Substitutions in a minibinder against DNA-deoxyinosine glycosylase

The target was DNA-deoxyinosine glycosylase from an Alphaproteobacteria bacterium.

Target sequence: MKASTESSIPKRSFPPIADARARVLVLGTLPGEESLRRREYYAHPRNLFWPIVFALFGATPAMNYAERLAFVAARRIALWDVCELAEREASADAAIRRERPNAIDRLLDTHPLIRAVAFNGSGARRLYDRHFARRAELAYLALPSTSPAHARLDFAAKLARWTALREALSGL

Starting binder sequence: QLTPKEKTEKAIKAILVPYYYIYALKEAKEAGGGKSVLTEEELREKAEEYFEADKKGEAAKADDN

Predicted complex (target, then binder):
Amino acid sequence: MKASTESSIPKRSFPPIADARARVLVLGTLPGEESLRRREYYAHPRNLFWPIVFALFGATPAMNYAERLAFVAARRIALWDVCELAEREASADAAIRRERPNAIDRLLDTHPLIRAVAFNGSGARRLYDRHFARRAELAYLALPSTSPAHARLDFAAKLARWTALREALSGL
Amino acid sequence: QLTPKEKTEKAIKAILVPYYYIYALKEAKEAGGGKSVLTEEELREKAEEYFEADKKGEAAKADDN
Repeated sequence: MKASTESSIPKRSFPPIADARARVLVLGTLPGEESLRRREYYAHPRNLFWPIVFALFGATPAMNYAERLAFVAARRIALWDVCELAEREASADAAIRRERPNAIDRLLDTHPLIRAVAFNGSGARRLYDRHFARRAELAYLALPSTSPAHARLDFAAKLARWTALREALSGL
Repeated sequence: QLTPKEKTEKAIKAILVPYYYIYALKEAKEAGGGKSVLTEEELREKAEEYFEADKKGEAAKADDN
């Protein structure tokens, strides 16, 4: 029996968005179908990542993706995902299997100004802890998933929890 | 005079509806080869539908990211 549709084909995450000034690394699990189609982080229309991150800084979301990337870079936010490769059923949004993690320890080693890792969702946190040891010098933030598949918290509740990201960027 | 809940909803709507409109316009232009297949009113309606789905807490069948 051959694997069924697209969901049995391994999905590959994007390169990290990070520059030398990055202070907080935000990790999802793996790009969703819309993100893969557009080759953009958090591209699903109801993914609240972009609205939340802009709102944390009193701004409205930029119209195009390049401007959104410039905004997060200016705020010293790096983006990546925990999985480099994984299988996921096309219609079963949380069914990640046979994952290979990204080289996150190498990213952290080469970006020594990073002081916190923020997990976008408990899936990212669990996968990270499966494959990596937490570093004593870093803060680790468990944030509610911005994915529309995670509808238990509304925008206001997620935004309130995501203030922890803004606080970590302040570097008190 | 708006209640605190109505003030919060208005503020959230001011953030999300323009964001959803931009996405809907991008999709409509892609479907039309660079020109939108939807009118401005249809795009606003689509953006409002996204907002109402969020407000009602409707989960989407979507991957985590």

Every structure and binding outcome here was computed, and nothing was measured.

The first variant changed binder Tyr50 to Trp in helix 2, and the predicted effect was neutral. Both rings lay against target Pro45 and Arg46, so the larger one apparently did the same job. The starting design remained the baseline, the best design so far.

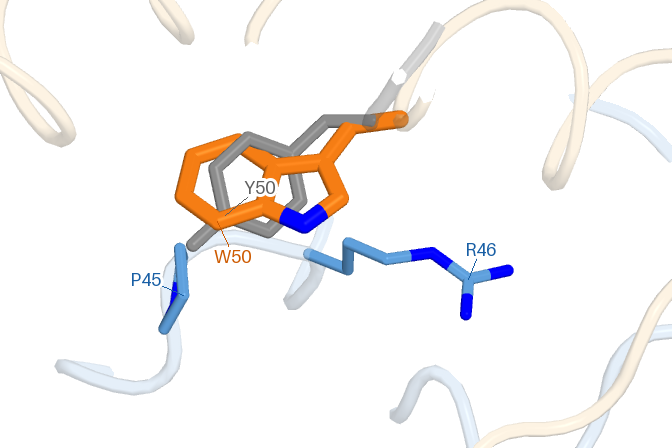
Tyr50 to Trp, with the old side chain gray, the new one orange, and target Pro45 and Arg46 blue. These views use one predicted model apiece and draw its polar contacts as dashes; the description keeps to bonds found in a majority of the models.

Changing Leu16 to Met in helix 1 and Lys61 to Glu in the binder's C-terminal loop was predicted to weaken binding greatly. Leu16 had rested against target Pro51 and Phe155, while Lys61 had no consistent partner. That made position 16 the likelier cause, but the variant could not be placed reliably and neither substitution was tested alone.

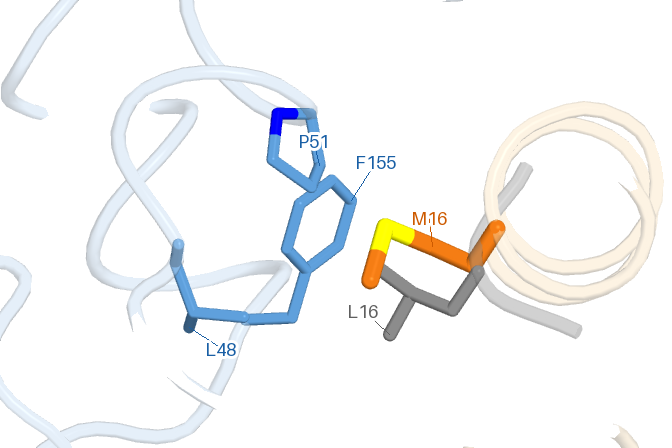
Leu16 to Met near target Leu48, Pro51 and Phe155.

For Tyr19 to Ile with Tyr23 to Leu, both in helix 1, the predicted effect was strongly negative. Tyr19 had covered target Trp50, Pro51 and Pro61, and Tyr23 had touched target Pro45 and hydrogen bonded to Glu34. No dependable complex emerged. The branched replacements offered less reach and no side-chain hydrogen bonds, and either change could have been responsible.

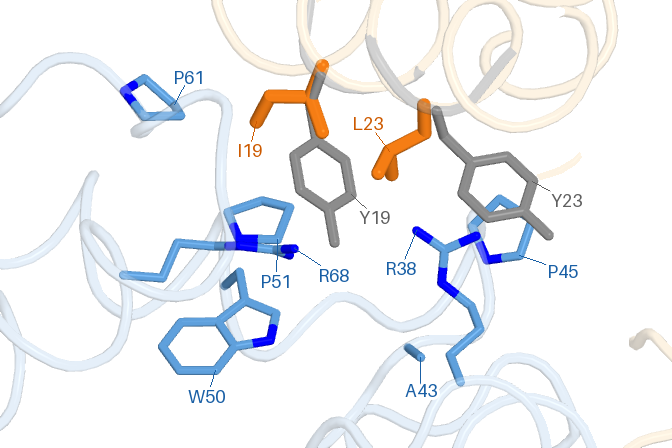
Tyr19 to Ile and Tyr23 to Leu near target Pro45, Trp50, Pro51 and Pro61.

Tyr50 to Lys in helix 2, paired with Glu58 to Arg in the loop, was predicted to weaken binding sharply. Both original residues had met target Arg46, one through its ring and the other through a backbone hydrogen bond. Adding positive charge around an arginine plausibly caused repulsion, although the modelled complex was too uncertain to show it.

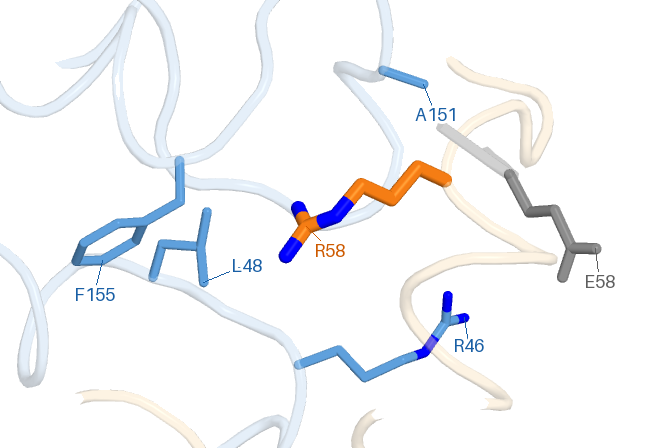
Glu58 to Arg near target Arg46, Leu48, Ala151 and Phe155.

Tyr19 to Met left predicted binding about the same. Methionine kept the contacts with target Trp50, Pro51 and Pro61, suggesting that a long, flexible hydrophobic side chain could stand in for the ring. The baseline kept tyrosine.

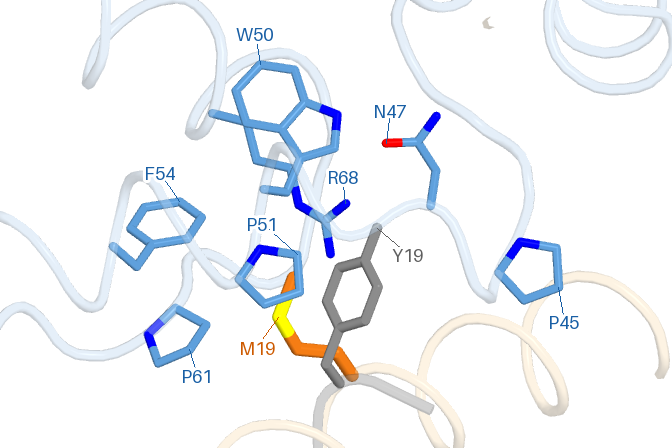
Tyr19 to Met beside target Trp50, Pro51 and Pro61.

Ile12 to Ser, in helix 1, was predicted to strengthen binding. Isoleucine had pressed against target Phe155 and Ala156, whereas serine only grazed them. Among other shifts, binder Ile15 reached target Ala55 and binder Tyr19 left target Trp50. A smaller residue may have let the helix settle differently, though the contacts gave no firm explanation. This variant became the baseline.

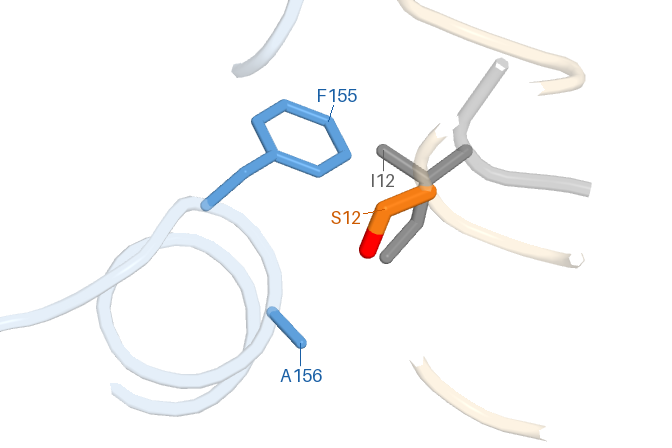
Ile12 to Ser beside target Phe155 and Ala156.

The next variant combined Leu16 to Tyr with Leu25 to Ser in helix 1, and its predicted effect was strongly negative. Leu16 had contacted target Pro51 and Phe155, and Leu25 had contacted target Met63. With no trustworthy placement to inspect, crowding by tyrosine and lost hydrophobic contact at serine both remained possible.

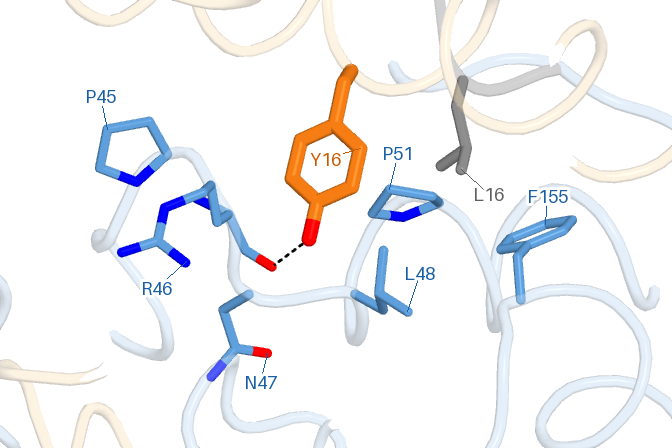
Leu16 to Tyr among target Leu48, Pro51 and Phe155.

In the loop, Asp63 to Asn made little difference to predicted binding. The aspartate had hydrogen bonded to target Ser147 but sat close to the similarly charged target Asp93. Asparagine merely brushed target Ser91, and hydrogen bonds were lost elsewhere too. Relief from repulsion may have offset those losses, and the substitution was not kept.

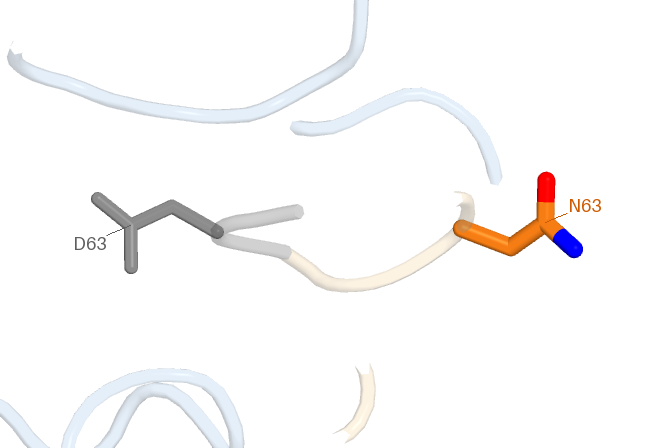
Asp63 to Asn, with the old binder laid onto the new pose and no target residue near enough to draw.

A large weakening of binding was predicted for Tyr20 to Glu in helix 1. The ring had lain against target Pro45 and Arg46, and the variant found no convincing bound position. Although glutamate can pair with arginine, this site seemed to depend more on a broad packing surface.

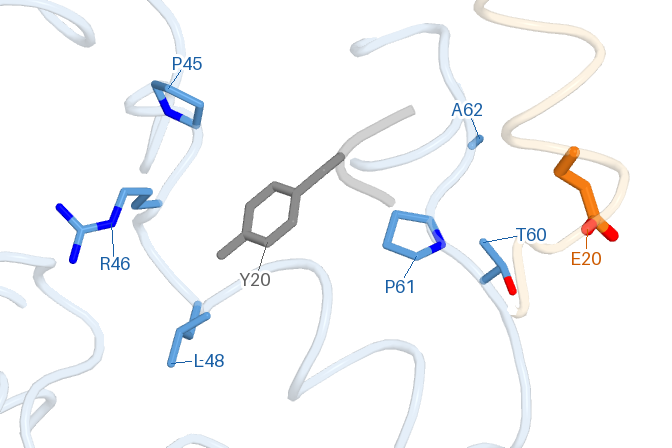
Tyr20 to Glu, laid onto the earlier design's pose, near target Pro45, Arg46 and Leu48.

One position earlier, Tyr19 to Glu had a strongly negative predicted effect. Tyrosine had touched target Pro51 and Pro61 in the baseline, while the variant's placement was unreliable. Since methionine had been tolerated here, the likely problem was putting a charge against a nonpolar patch.

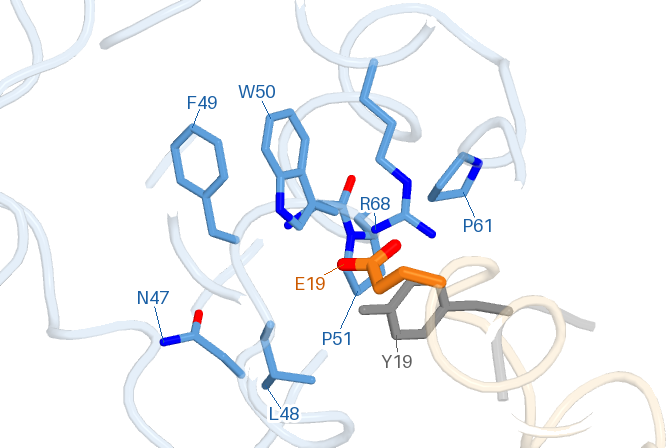
Tyr19 to Glu, laid onto the earlier design's pose, near target Trp50, Pro51 and Pro61.

Together, Ser12 to Asn and Lys26 to Glu in helix 1 were predicted to weaken binding. Asn12 made fuller contact with target Phe155 and Ala156 and hydrogen bonded to Asp154 and the Ala156 backbone. Position 26 traded a salt bridge with target Glu40 for one with Arg68. Elsewhere, binder Tyr23 lost its hydrogen bond to target Glu34, and binder Glu27 lost its salt bridge to target Arg38. The losses may have outweighed the gains, but neither substitution could be singled out.

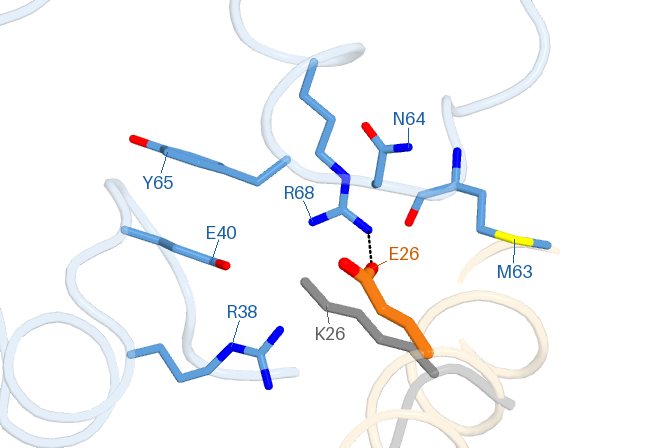
Lys26 to Glu near target Arg38, Glu40, Asn64 and Arg68.

Tyr23 to His, with Asn65 to Gln at the binder's C terminus, was predicted to be neutral. Histidine stayed against target Pro45 but lost the hydrogen bond to Glu34. Glutamine stayed against target Tyr42 but lost hydrogen bonds to Thr29, Gly32 and Ser35. Those bonds apparently mattered little or were compensated, and the baseline stood.

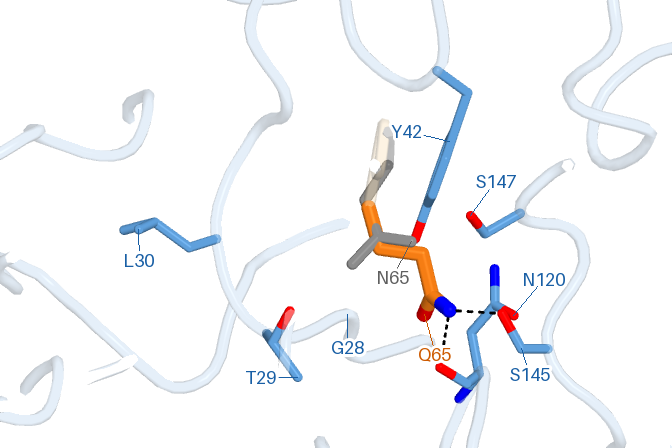
Asn65 to Gln near target Gly28, Thr29, Leu30 and Tyr42.

Tyr23 to Asn with Tyr50 to Trp, one in each helix, was predicted to strengthen binding greatly. Asn23 still touched target Pro45 and hydrogen bonded to its backbone, replacing tyrosine's bond to target Glu34. Trp50 covered target Pro45 and Arg46 as before, and binder Leu16 and Tyr19 picked up target Leu48 and Trp50, respectively. Salt bridges from binder Lys26 and Glu27 were lost.

Because Tyr50 to Trp alone had been neutral in the starting design, the result pointed to Asn23 or to the combination. A short amide bonding to the target backbone may have seated helix 1 more closely. Both substitutions entered the baseline.

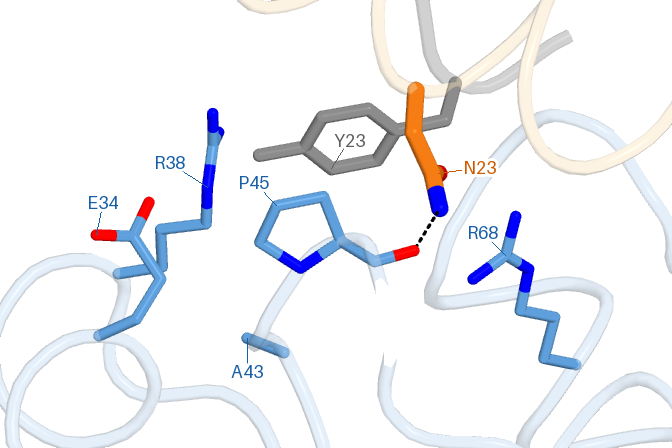
Tyr23 to Asn near target Glu34, Ala43 and Pro45.

Gly57 to Gln, in the loop, produced no appreciable change in predicted binding. Glycine had only skimmed target Ala151, while glutamine hydrogen bonded to target Arg46 and the Pro148 backbone. However, the binder shifted, and its Asp54 lost a hydrogen bond to the backbone of target Phe155. This looked like an even trade, and glycine stayed.

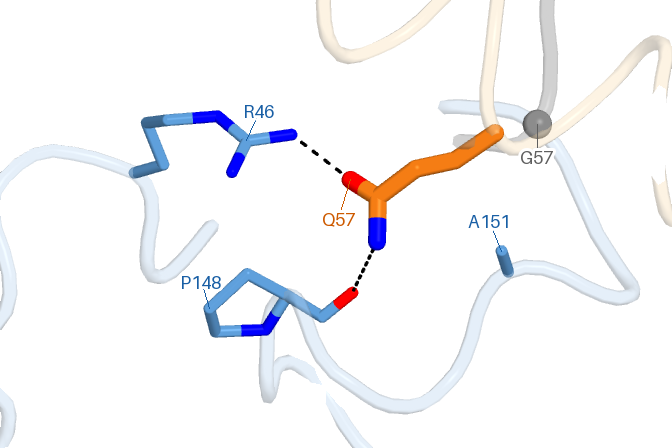
Gly57 to Gln beside target Arg46, Pro148 and Ala151.

With Asn65 to Tyr, the predicted effect was neutral. Asparagine had nestled among target Gly28, Leu30, Pro31 and Tyr42, with hydrogen bonds to Leu30, Ser35 and Asp81. Tyrosine made only glancing contacts, suggesting that the terminal residue contributed less than its snug fit implied. It was not carried forward.

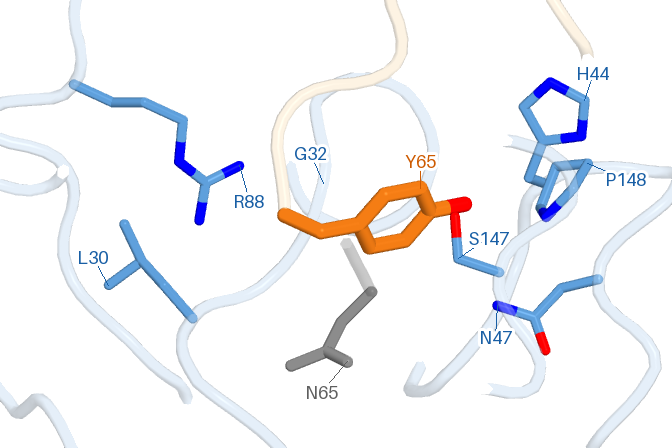
Asn65 to Tyr, with the old binder laid onto the new pose, near target Leu30, Gly32, His44 and Ser147.

Lys61 to Thr left predicted binding essentially unchanged. Lysine had made marginal contact with target His44 and Ser91, and threonine did so only with His44. This loop position seemed to have little at stake, and the baseline kept lysine.

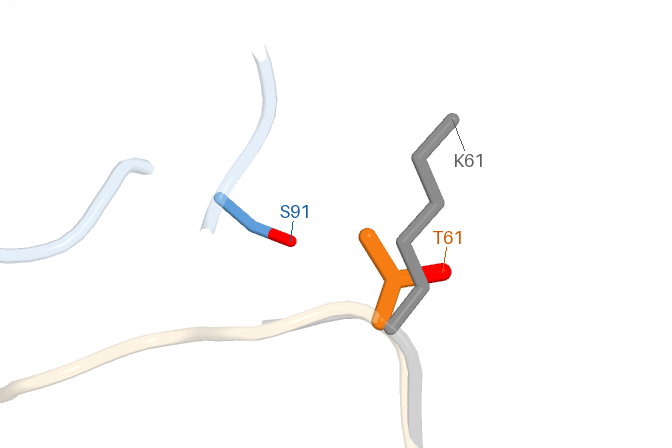
Lys61 to Thr near target Ser91.

For Tyr20 to Phe with Ile22 to Gln, both in helix 1, the predicted effect was positive. Phe20 kept the contact with target Arg46 and added Leu48, while Gln22 lay against target Met63 as isoleucine had. Binder Tyr19 also reached target Met63 and hydrogen bonded to Arg68. A ring without a hydroxyl may have suited the nonpolar leucine, but the two substitutions were never separated. Both joined the baseline.

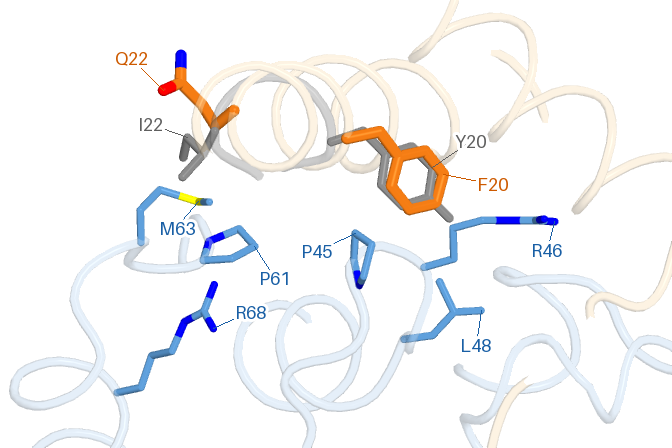
Tyr20 to Phe and Ile22 to Gln near target Arg46, Leu48, Met63 and Arg68.

Glu30 to Arg, a charge reversal in helix 1, had a negligible predicted effect. Glutamate had formed salt bridges with target Arg37 and Arg38. Arginine sat near those same positive charges but paired with target Glu34, so the mixed charges of this patch apparently offered a partner either way. Glutamate was retained.

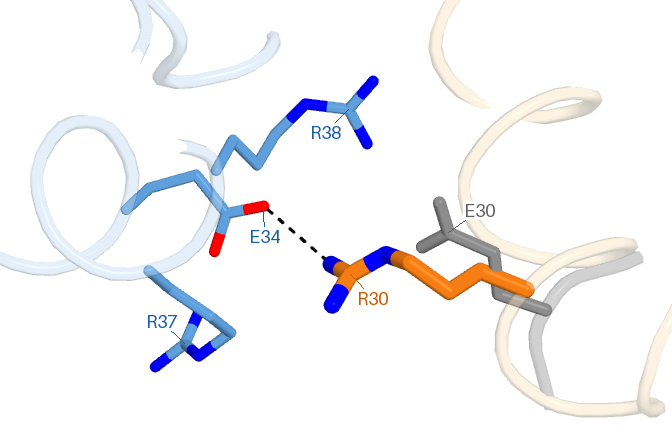
Glu30 to Arg beside target Glu34, Arg37 and Arg38.

Asp54 to Asn, in helix 2, was predicted neither to strengthen nor to weaken binding. Asparagine kept the contact with target Asp154 and the hydrogen bond to the Phe155 backbone, though it no longer packed against that phenylalanine. The charge seemed dispensable, and the baseline did not change.

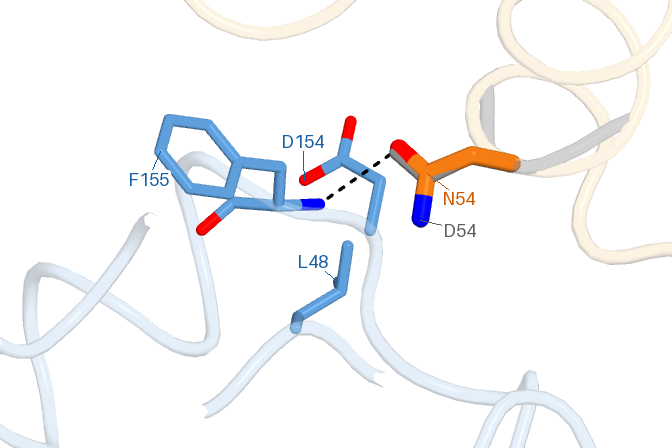
Asp54 to Asn near target Leu48, Asp154 and Phe155.

The best design overall carried Ile12 to Ser, Tyr20 to Phe, Ile22 to Gln, Tyr23 to Asn and Tyr50 to Trp. It was predicted to bind much more strongly than the start, with a confidently modelled interface.

Final binder sequence: QLTPKEKTEKASKAILVPYFYQNALKEAKEAGGGKSVLTEEELREKAEEWFEADKKGEAAKADDN

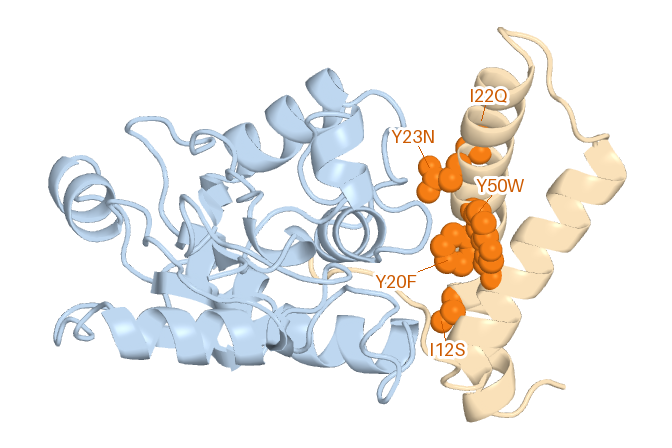
The whole final complex, with the target pale blue, the binder pale orange, and side chains that differ from the start as orange spheres.

Overall, the predictions favored a hydrophobic face on helix 1, with binder Ile15, Leu16, Tyr19 and Phe20 spread over target Leu48, Pro51, Pro61 and Phe155. Leucine was the safest choice at position 16, since both paired variants that replaced it fared much worse. Position 19 accepted tyrosine or methionine, and aromatic rings suited positions 20 and 50 around target Pro45 and Arg46. A small serine was preferred at position 12. Asn23, bonding to the target Pro45 backbone, was favored alongside binder Trp50, as was Gln22 alongside Phe20.

The predictions argued against glutamate at binder positions 19 or 20, branched aliphatic residues at 19 and 23 together, and positive charges at 50 and 58 together, near target Arg46. Binder positions 30, 54, 57, 61, 63 and 65 tolerated the substitutions tried, so their polar contacts appeared to matter less than close packing by the helices.